# A helical minibinder against a TerB family protein

The target was a TerB family tellurite resistance protein from Bacteroidota, or possibly one domain of it.

Target sequence: MRDRKEILKDIILINGDLSLLEKELSPYSWDVEESLIVLKGIDFVTLFKKSIEDKVTFESLVKWANLIECRDDIDFETDVLQEYIFEIANPEINGELTRERVNEIILDLEMKIERTE

Starting minibinder, 93 residues: GIARIKRIIRKTRAKIALFQEKIVFVKNFIVKLKNEIAEVKRNNGGSSDGKKEIARLKRIIAFLKRYAAIYQNIVARLKAKLARMIRKLKRAQ

Co-folded model of the target and the binder:
């Protein structure tokens, strides 16, 4: 049984099958006192570039967003990341994810990362 | 320490507020879709195309209701965590 934090690192970047990774988390309590990992803007950009490169499907991004949005053990570096996660997790409200929208999000986050450097 | 517990309480309250806000967004969208169904019924309710559109909108509403239930469950879990942390704070004081 792998350490919980290592499983969460794989989930953040979709380094493996999300269904199997989620199953690996099943022995651990949903809630924690404090989050174990922080999803950063650079993690988001790295993952979304994989989807532009066709290494990760948009369907997987939706599943990923639904999974991480609802976890107590993952925190988000900025509020804008939470907003993008909600957008992606709810295509019935916000529309299906497109390559154009994915690229817009990448550019926005890259710009924000540069401003804090 | 007491400062750490207070920080966790503040973050948990913020998460509850966030998910309650998401529930409101989802419920408002359901109302929007119910209004759209009523409009289709007035304009095309007897036609094959109108009936298909109503069925499509109803399927989306069902999806959104399940999603709202998921968020409501998360709020309930966070409220339980909040209660536990408040008790922990009282014991530490």
């Amino acid at each position: 049984m792998r350490d919980r934090k290592e499983i969460l690192k794989d989930i953040i970047l979709i380094n493996g099958d999300l269904s199997l990774l989620e199953k690996e988390l099943s022995p651990y309590s949903w809630d924690v006192e404090e989050s174990l990992i922080v999803l950063k803007g650079i993690d988001f950009v790295t993952l979304f570039k994989k989807s532009i490169e066709d290494k990760v499907t948009f369907e997987s991004l939706v599943k990923w967003a639904n999974l991480i949005e609802c976890r107590d053990d993952i925190d988000f570096e900025t509020d804008v990341l939470q907003e993008y996660i909600f957008e992606i997790a709810n295509p019935e409200i916000n529309g299906e994810l497109t390559r154009e929208r994915v690229n817009e999000i990448i550019l926005d986050l890259e710009m924000k990362i540069e401003r804090t450097e | 320490g007491i400062a750490r517990i207070k920080r966790i309480i503040r973050k948990t309250r913020a998460k509850i507020a966030l998910f309650q806000e998401k529930i409101v967004f989802v419920k408002n969208f359901i109302v929007k879709l119910k209004n759209e169904i009523a409009e289709v019924k007035r304009n095309n309710g007897g036609s094959s195309d109108g009936k298909k559109e109503i069925a499509r909108l109803k399927r989306i509403i069902a999806f959104l209701k399940r999603y709202a239930a998921i968020y409501q469950n998360i709020v309930a879990r966070l409220k339980a965590k909040l209660a536990r942390m408040i008790r922990k704070l009282k014991r530490a004081q």

The target site was strongly acidic. Its loops presented D31, E33, E34 and D72 along with the aromatic W30, while its helices carried E69, E83 and E92 and the hydrophobic F86 and I93. The binder met this surface with two helices.

Each variant was made from the current lead, the best design so far, and compared with it. All structures and outcomes were computational predictions, and none was confirmed by experiment.

## 1. F63T

F63, in the binder's second helix, rested against target E92. Versus the starting design, F63T was predicted to bind better, and it became the current lead.

T63 still touched E92, and binder Y67 traded its hydrogen bond to target N66 for one to E92. Binder F19 and K22 lost their packing against target E69. A small polar side chain may have suited the neighbouring glutamate better than a phenyl ring did.

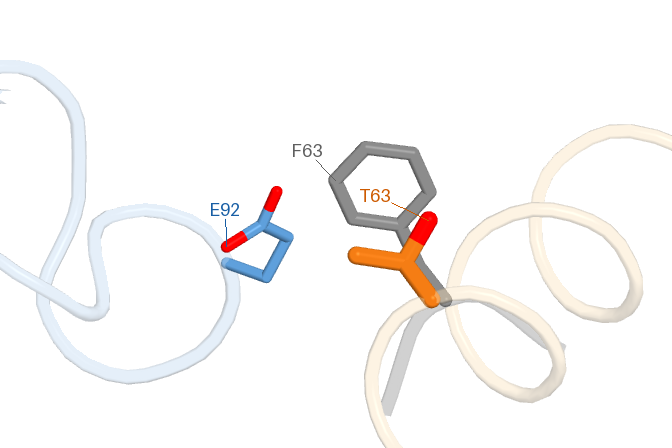
F63T beside target E92, with the old side chain in gray, the new one in orange and the target's residues in blue. Throughout, dashed lines are the polar contacts of just the one model drawn; only those that persist from model to model count as bonds in the text.

## 2. R7K

R7, in the binder's first helix, only grazed target E34 in the current lead. R7K amounted to a neutral change in predicted binding and was not kept.

K7 made no lasting contact with the target, and there had probably been little to lose.

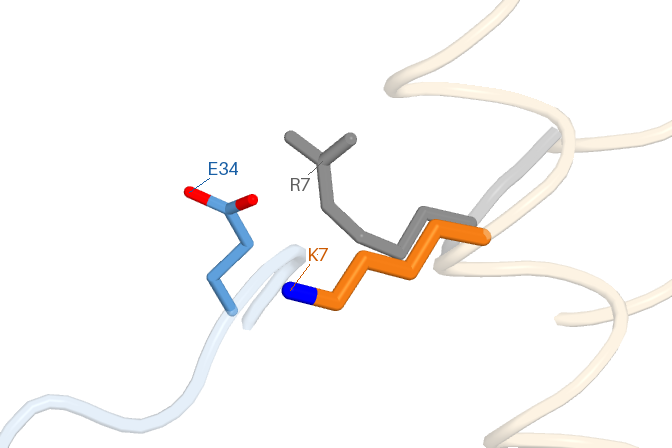
R7K near target E34.

## 3. L64F

Binder L64, in the second helix, lay against target I93. The computed change in binding for L64F was a decrease, so leucine stayed.

F64 reached both E92 and I93 of the target, and contacts formed elsewhere, but binder Y67 lost its hydrogen bond to E92. The larger ring may have disturbed the local fit.

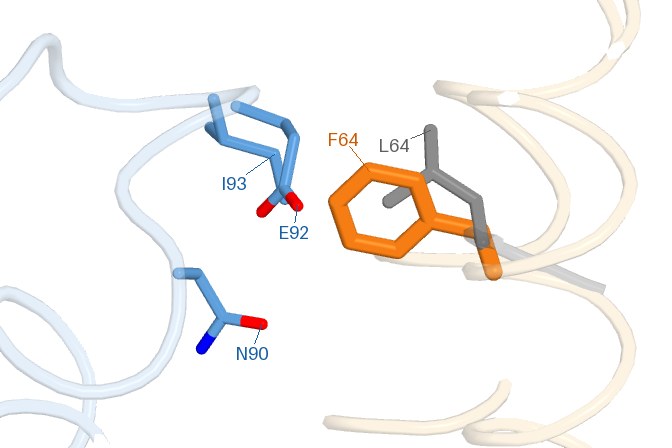
L64F with target N90, E92 and I93.

## 4. I60V

Binder I60, also in the second helix, touched target E92. The I60V variant was predicted to bind the target about as well, leaving the lead unchanged.

V60 kept the contact, which suggested that isoleucine's extra carbon contributed little.

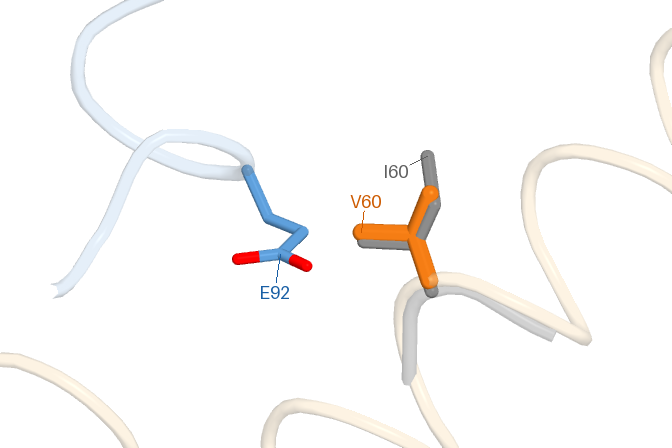
I60V next to target E92.

## 5. K22D

K22, in the binder's first helix, formed a salt bridge with target E69 and leaned on target F86. Per the model, K22D probably lowered affinity by a large margin, and it was dropped.

The variant could not be placed reliably on the target, so its contacts were unknown. A short, negative aspartate would plausibly be repelled by E69 and offer F86 less hydrocarbon surface.

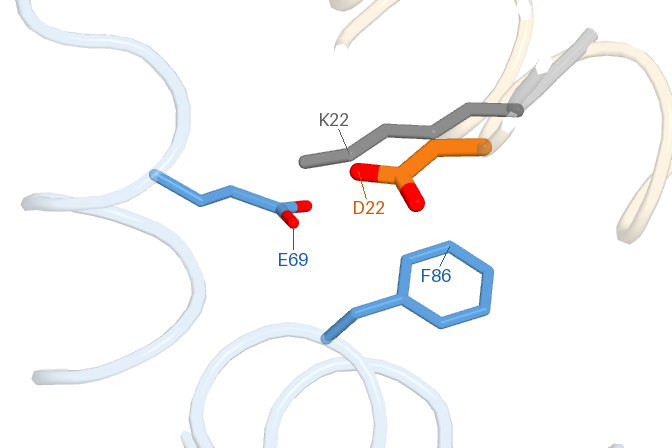
K22D laid onto the current lead's pose, with target E69 and F86.

## 6. K81F

Binder K81, in the second helix, hydrogen-bonded to the backbone of target V32, touched target E33 and formed a salt bridge with target D72. With K81F in place, predicted binding was far weaker than for the current lead, so lysine remained.

No trustworthy binding arrangement emerged. Phenylalanine could supply neither the charge nor the hydrogen bond, which probably mattered among these acidic loops.

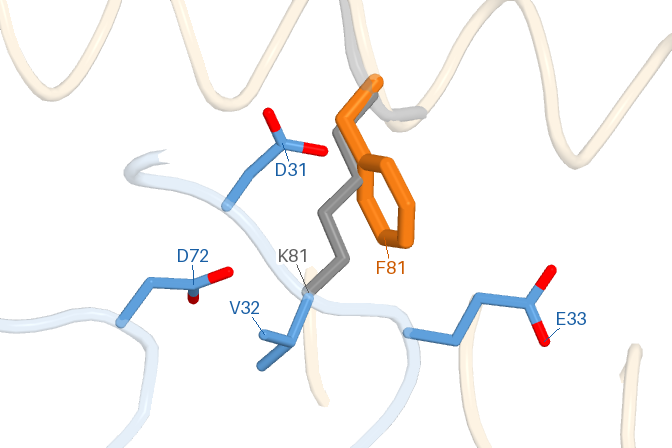
K81F superimposed on the current lead's pose, with target D31, V32, E33 and D72.

## 7. R77V

One helical turn earlier, binder R77 lay against target W30. Versus the current lead, R77V was predicted to bind far worse and was discarded.

The modelled complex was too uncertain to give contacts. Valine may have been too short to cover the tryptophan, and its branching near the backbone is generally unfavorable in helices.

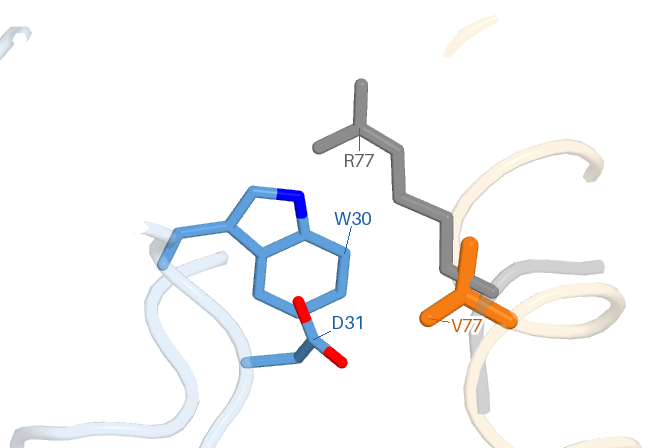
R77V with target W30 and D31.

## 8. T63N and R77K

In the binder's second helix, T63 touched target E92 and R77 touched target W30. Together, T63N and R77K were a neutral change in the prediction, and neither was carried forward.

N63 hydrogen-bonded to E92, K77 stayed against W30, and binder K81 gained a hydrogen bond to the backbone of target E33. Lysine seemed to preserve the reach that valine lacked, although the two mutations' effects could not be separated.

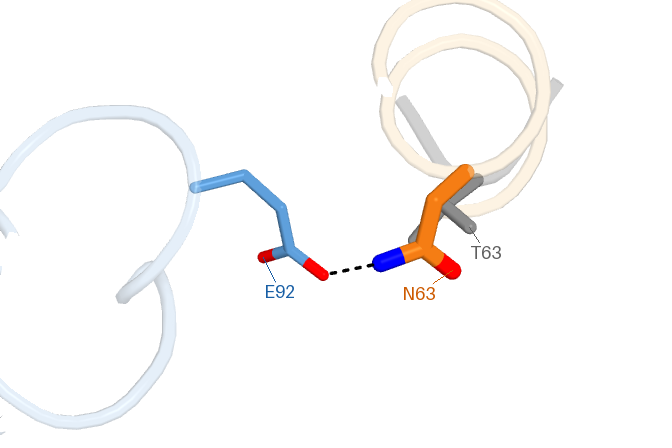
T63N beside target E92.

## 9. I60H

This variant again replaced binder I60, which rested on target E92. The model showed essentially no change in binding for I60H, and isoleucine stayed.

H60 also touched E92. Binder F19 regained contact with target E69, and binder Y67 hydrogen-bonded to the backbone of target A89, without evident benefit. Position 60 appeared tolerant of varied chemistry.

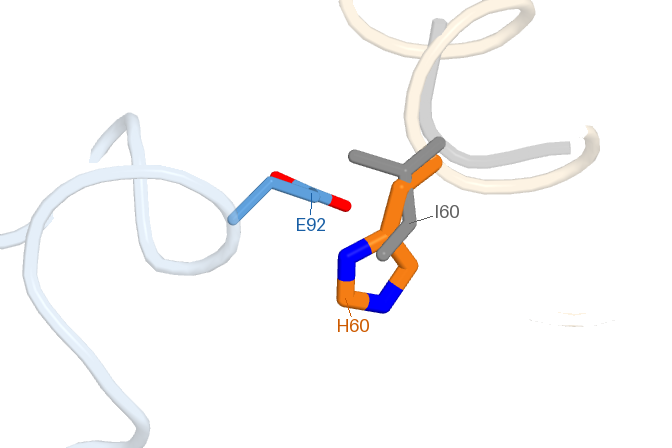
I60H next to target E92.

## 10. V26G

V26, in the binder's first helix, made only marginal contact with target I93. The V26G variant was predicted to bind the target worse and was set aside.

G26 had no persistent target contact, and binder Y71 lost its packing against target F86. Glycine's flexibility and missing side chain may have loosened the helix and the support it gave nearby interface residues.

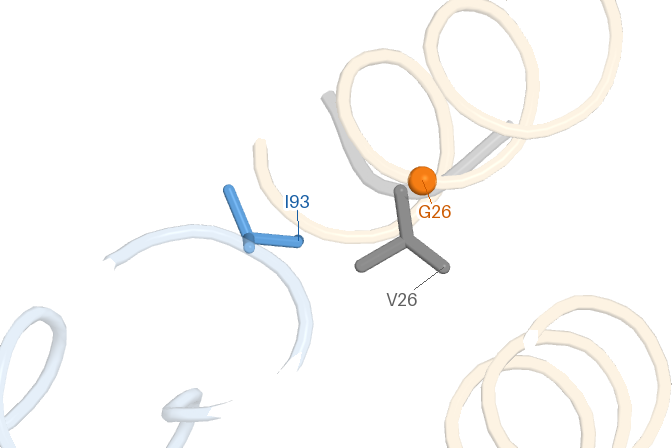
V26G near target I93.

## 11. I74F

Binder I74, in the second helix, sat against target W30 and C70. Per the model, I74F probably boosted affinity, and it joined F63T in the current lead.

F74 kept both contacts and added target R71. Binder F19 gained packing against target E69 and C70, as did binder V26 against target F86. Binder K15 lost its hydrogen bond to the backbone of target D72, and binder L78 left W30. The broader ring likely filled the space between the loops more fully.

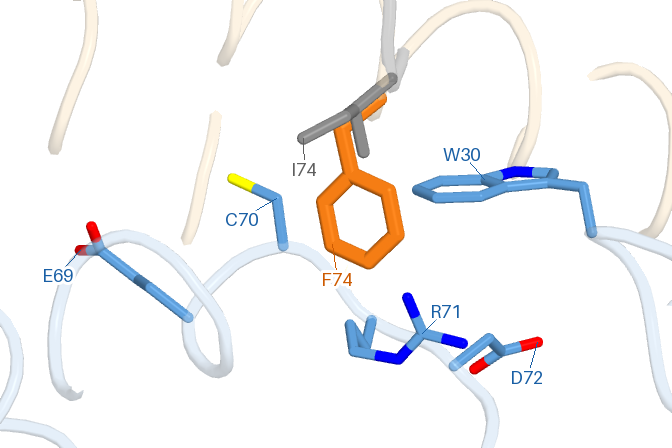
I74F among target W30, E69, C70, R71 and D72.

## 12. L78M

Binder L78, one turn further along, now just brushed target D72. With L78M in place, modelled binding was about the same as for the current lead, which stood.

M78 packed more closely against D72, but a nonpolar side chain probably gained little from meeting a charged one.

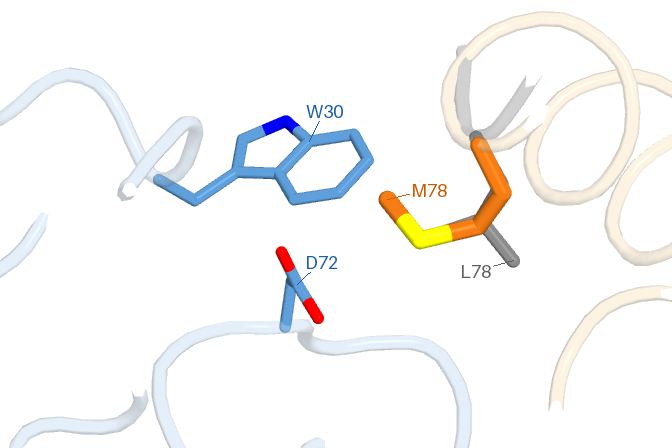
L78M with target W30 and D72.

## 13. K11V

K11, in the binder's first helix, formed a salt bridge with target D75. Versus the current lead, K11V was predicted to bind about equally well and was not adopted.

V11 had no stable target contact. The lost ion pair may have been worth little, as is common when water competes for both charges.

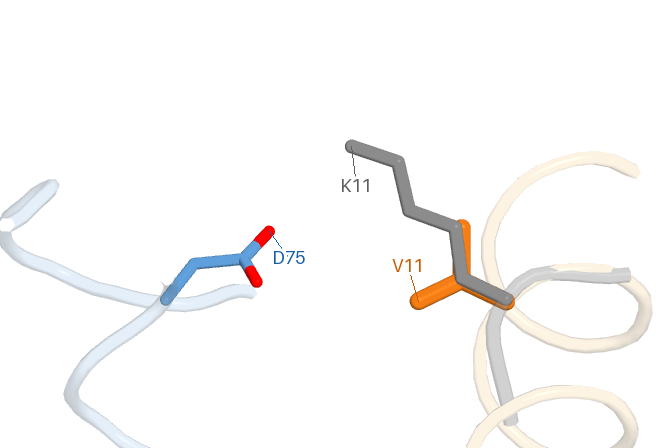
K11V near target D75.

## 14. L18Y and Y67K

Binder L18, in the first helix, scarcely reached target Q82. Binder Y67, in the second, touched target N90 and E92 and hydrogen-bonded to E92 and the backbone of target A89. Together, L18Y and Y67K were a predicted improvement, and both entered the current lead.

Y18 lay against Q82 and hydrogen-bonded to its backbone. K67 formed a hydrogen bond with target N66 and a salt bridge with target E69, while binder K22 switched its salt bridge from E69 to target E83. Binder F74 and L78 picked up target D72 and W30, respectively, and binder V26 lost target F86. Tyrosine's reach, the added charge pairing or both may have helped, but neither mutation was tested alone.

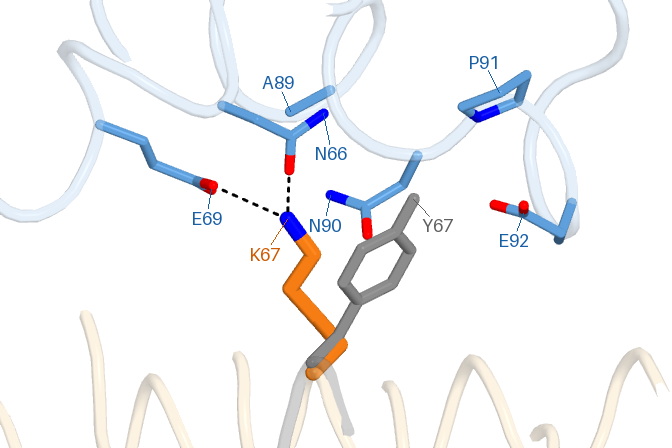
Y67K with target N66, E69, A89, N90, P91 and E92.

## 15. F29Y and K88I

Binder F29, in the first helix, touched target I93, and binder K88, in the second, formed a salt bridge with target E33. The computed change in binding for F29Y with K88I was negligible, and neither was retained.

Y29 stayed against I93, while I88 made no sustained target contact. Unless the two effects cancelled, the added hydroxyl was probably tolerated and the salt bridge dispensable.

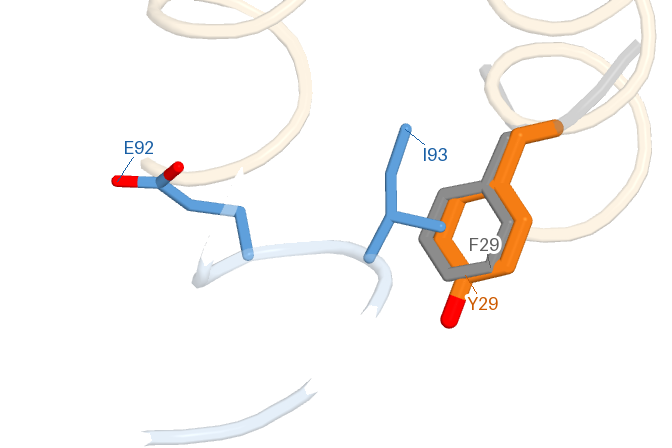
F29Y beside target E92 and I93.

## 16. R7I

In the current lead, binder R7 formed a salt bridge with target E34. The R7I variant was predicted to bind the target about as well, so arginine remained.

I7 did not steadily engage the target, and binder F74 lost contact with target D72. As with R7K, position 7 seemed to matter little, perhaps because binder R4 also paired with E34.

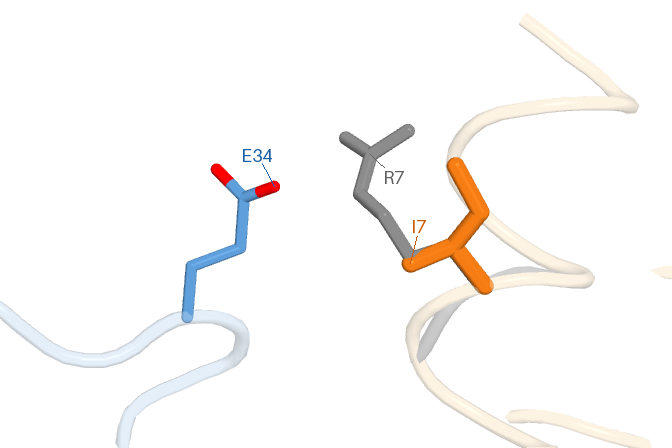
R7I near target E34.

## 17. R77W

Binder R77 still rested on target W30. Per the model, R77W probably did not alter affinity, and the lead stayed as it was.

W77 touched both W30 and target D72. Binder V26 regained target F86, while binder L78 lost W30. Alongside the valine and lysine variants, this suggested that position 77 needed enough size to reach W30 more than it needed charge.

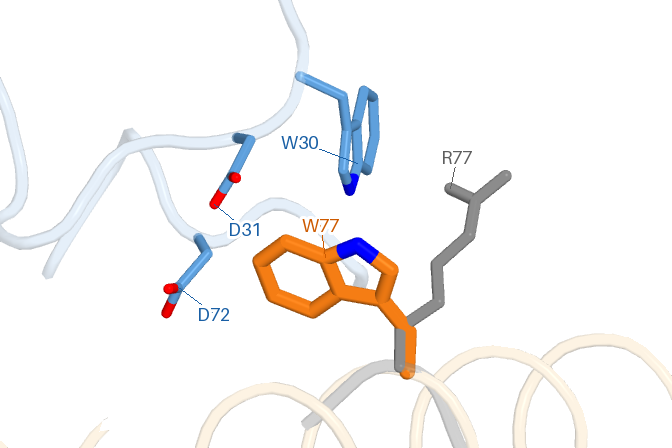
R77W with target W30, D31 and D72.

## 18. Y71K

Binder Y71, in the second helix, hydrogen-bonded to target E69 and N90 and packed against target E69, C70 and F86. With Y71K in place, predicted binding was about the same as for the current lead, and tyrosine was kept.

K71 formed a salt bridge with E69 and still touched F86. Binder K67 gave up target N66 and E69 for a hydrogen bond to the backbone of target A89, and some packing shifted elsewhere. One lysine apparently replaced the other at E69, which could explain the lack of gain.

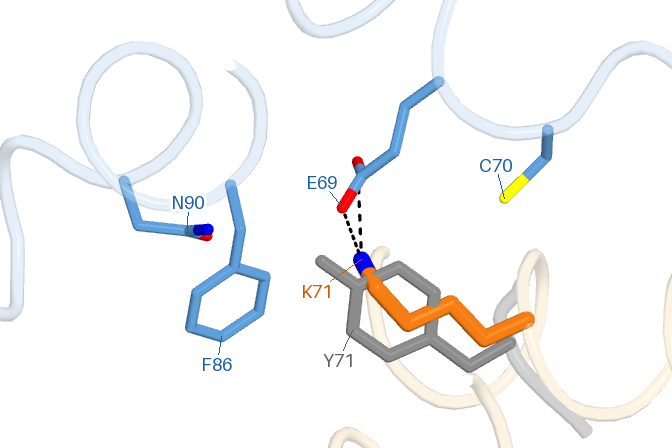
Y71K among target E69, C70, F86 and N90.

## The best design and what the target favored

Variant 14 ranked highest overall, carrying L18Y, F63T, Y67K and I74F. It was predicted to bind far better than the starting design, and its interface was modelled with confidence.

Final sequence: GIARIKRIIRKTRAKIAYFQEKIVFVKNFIVKLKNEIAEVKRNNGGSSDGKKEIARLKRIIATLKRKAAIYQNFVARLKAKLARMIRKLKRAQ

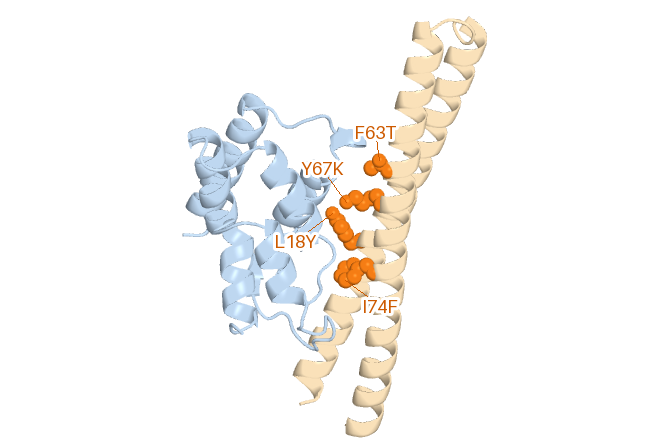
The whole final complex, with the target in pale blue, the binder in pale orange and the side chains that differ from the start as orange spheres.

The predictions favored positive charge at particular places on this acidic surface: binder K81 at target D72 and the nearby loop backbone, and binder K22 at target E69 or E83. Salt bridges from binder positions 7 and 11, and probably 88, appeared optional.

Around target W30, they favored an aromatic ring at binder position 74 and a long or large side chain at 77. Near target E92, threonine was preferred to phenylalanine at binder position 63, while position 60 was permissive. Binder Y18 and K67 were favored as a pair, and position 71 accepted tyrosine or lysine, each able to bond to target E69 while touching F86. Binder F25, F29 and L64 gave target I93 a hydrophobic cover.

The changes to avoid in the binder, according to the predictions, were an acid at 22, phenylalanine at 64 or 81, a short side chain such as valine at 77, and glycine at 26.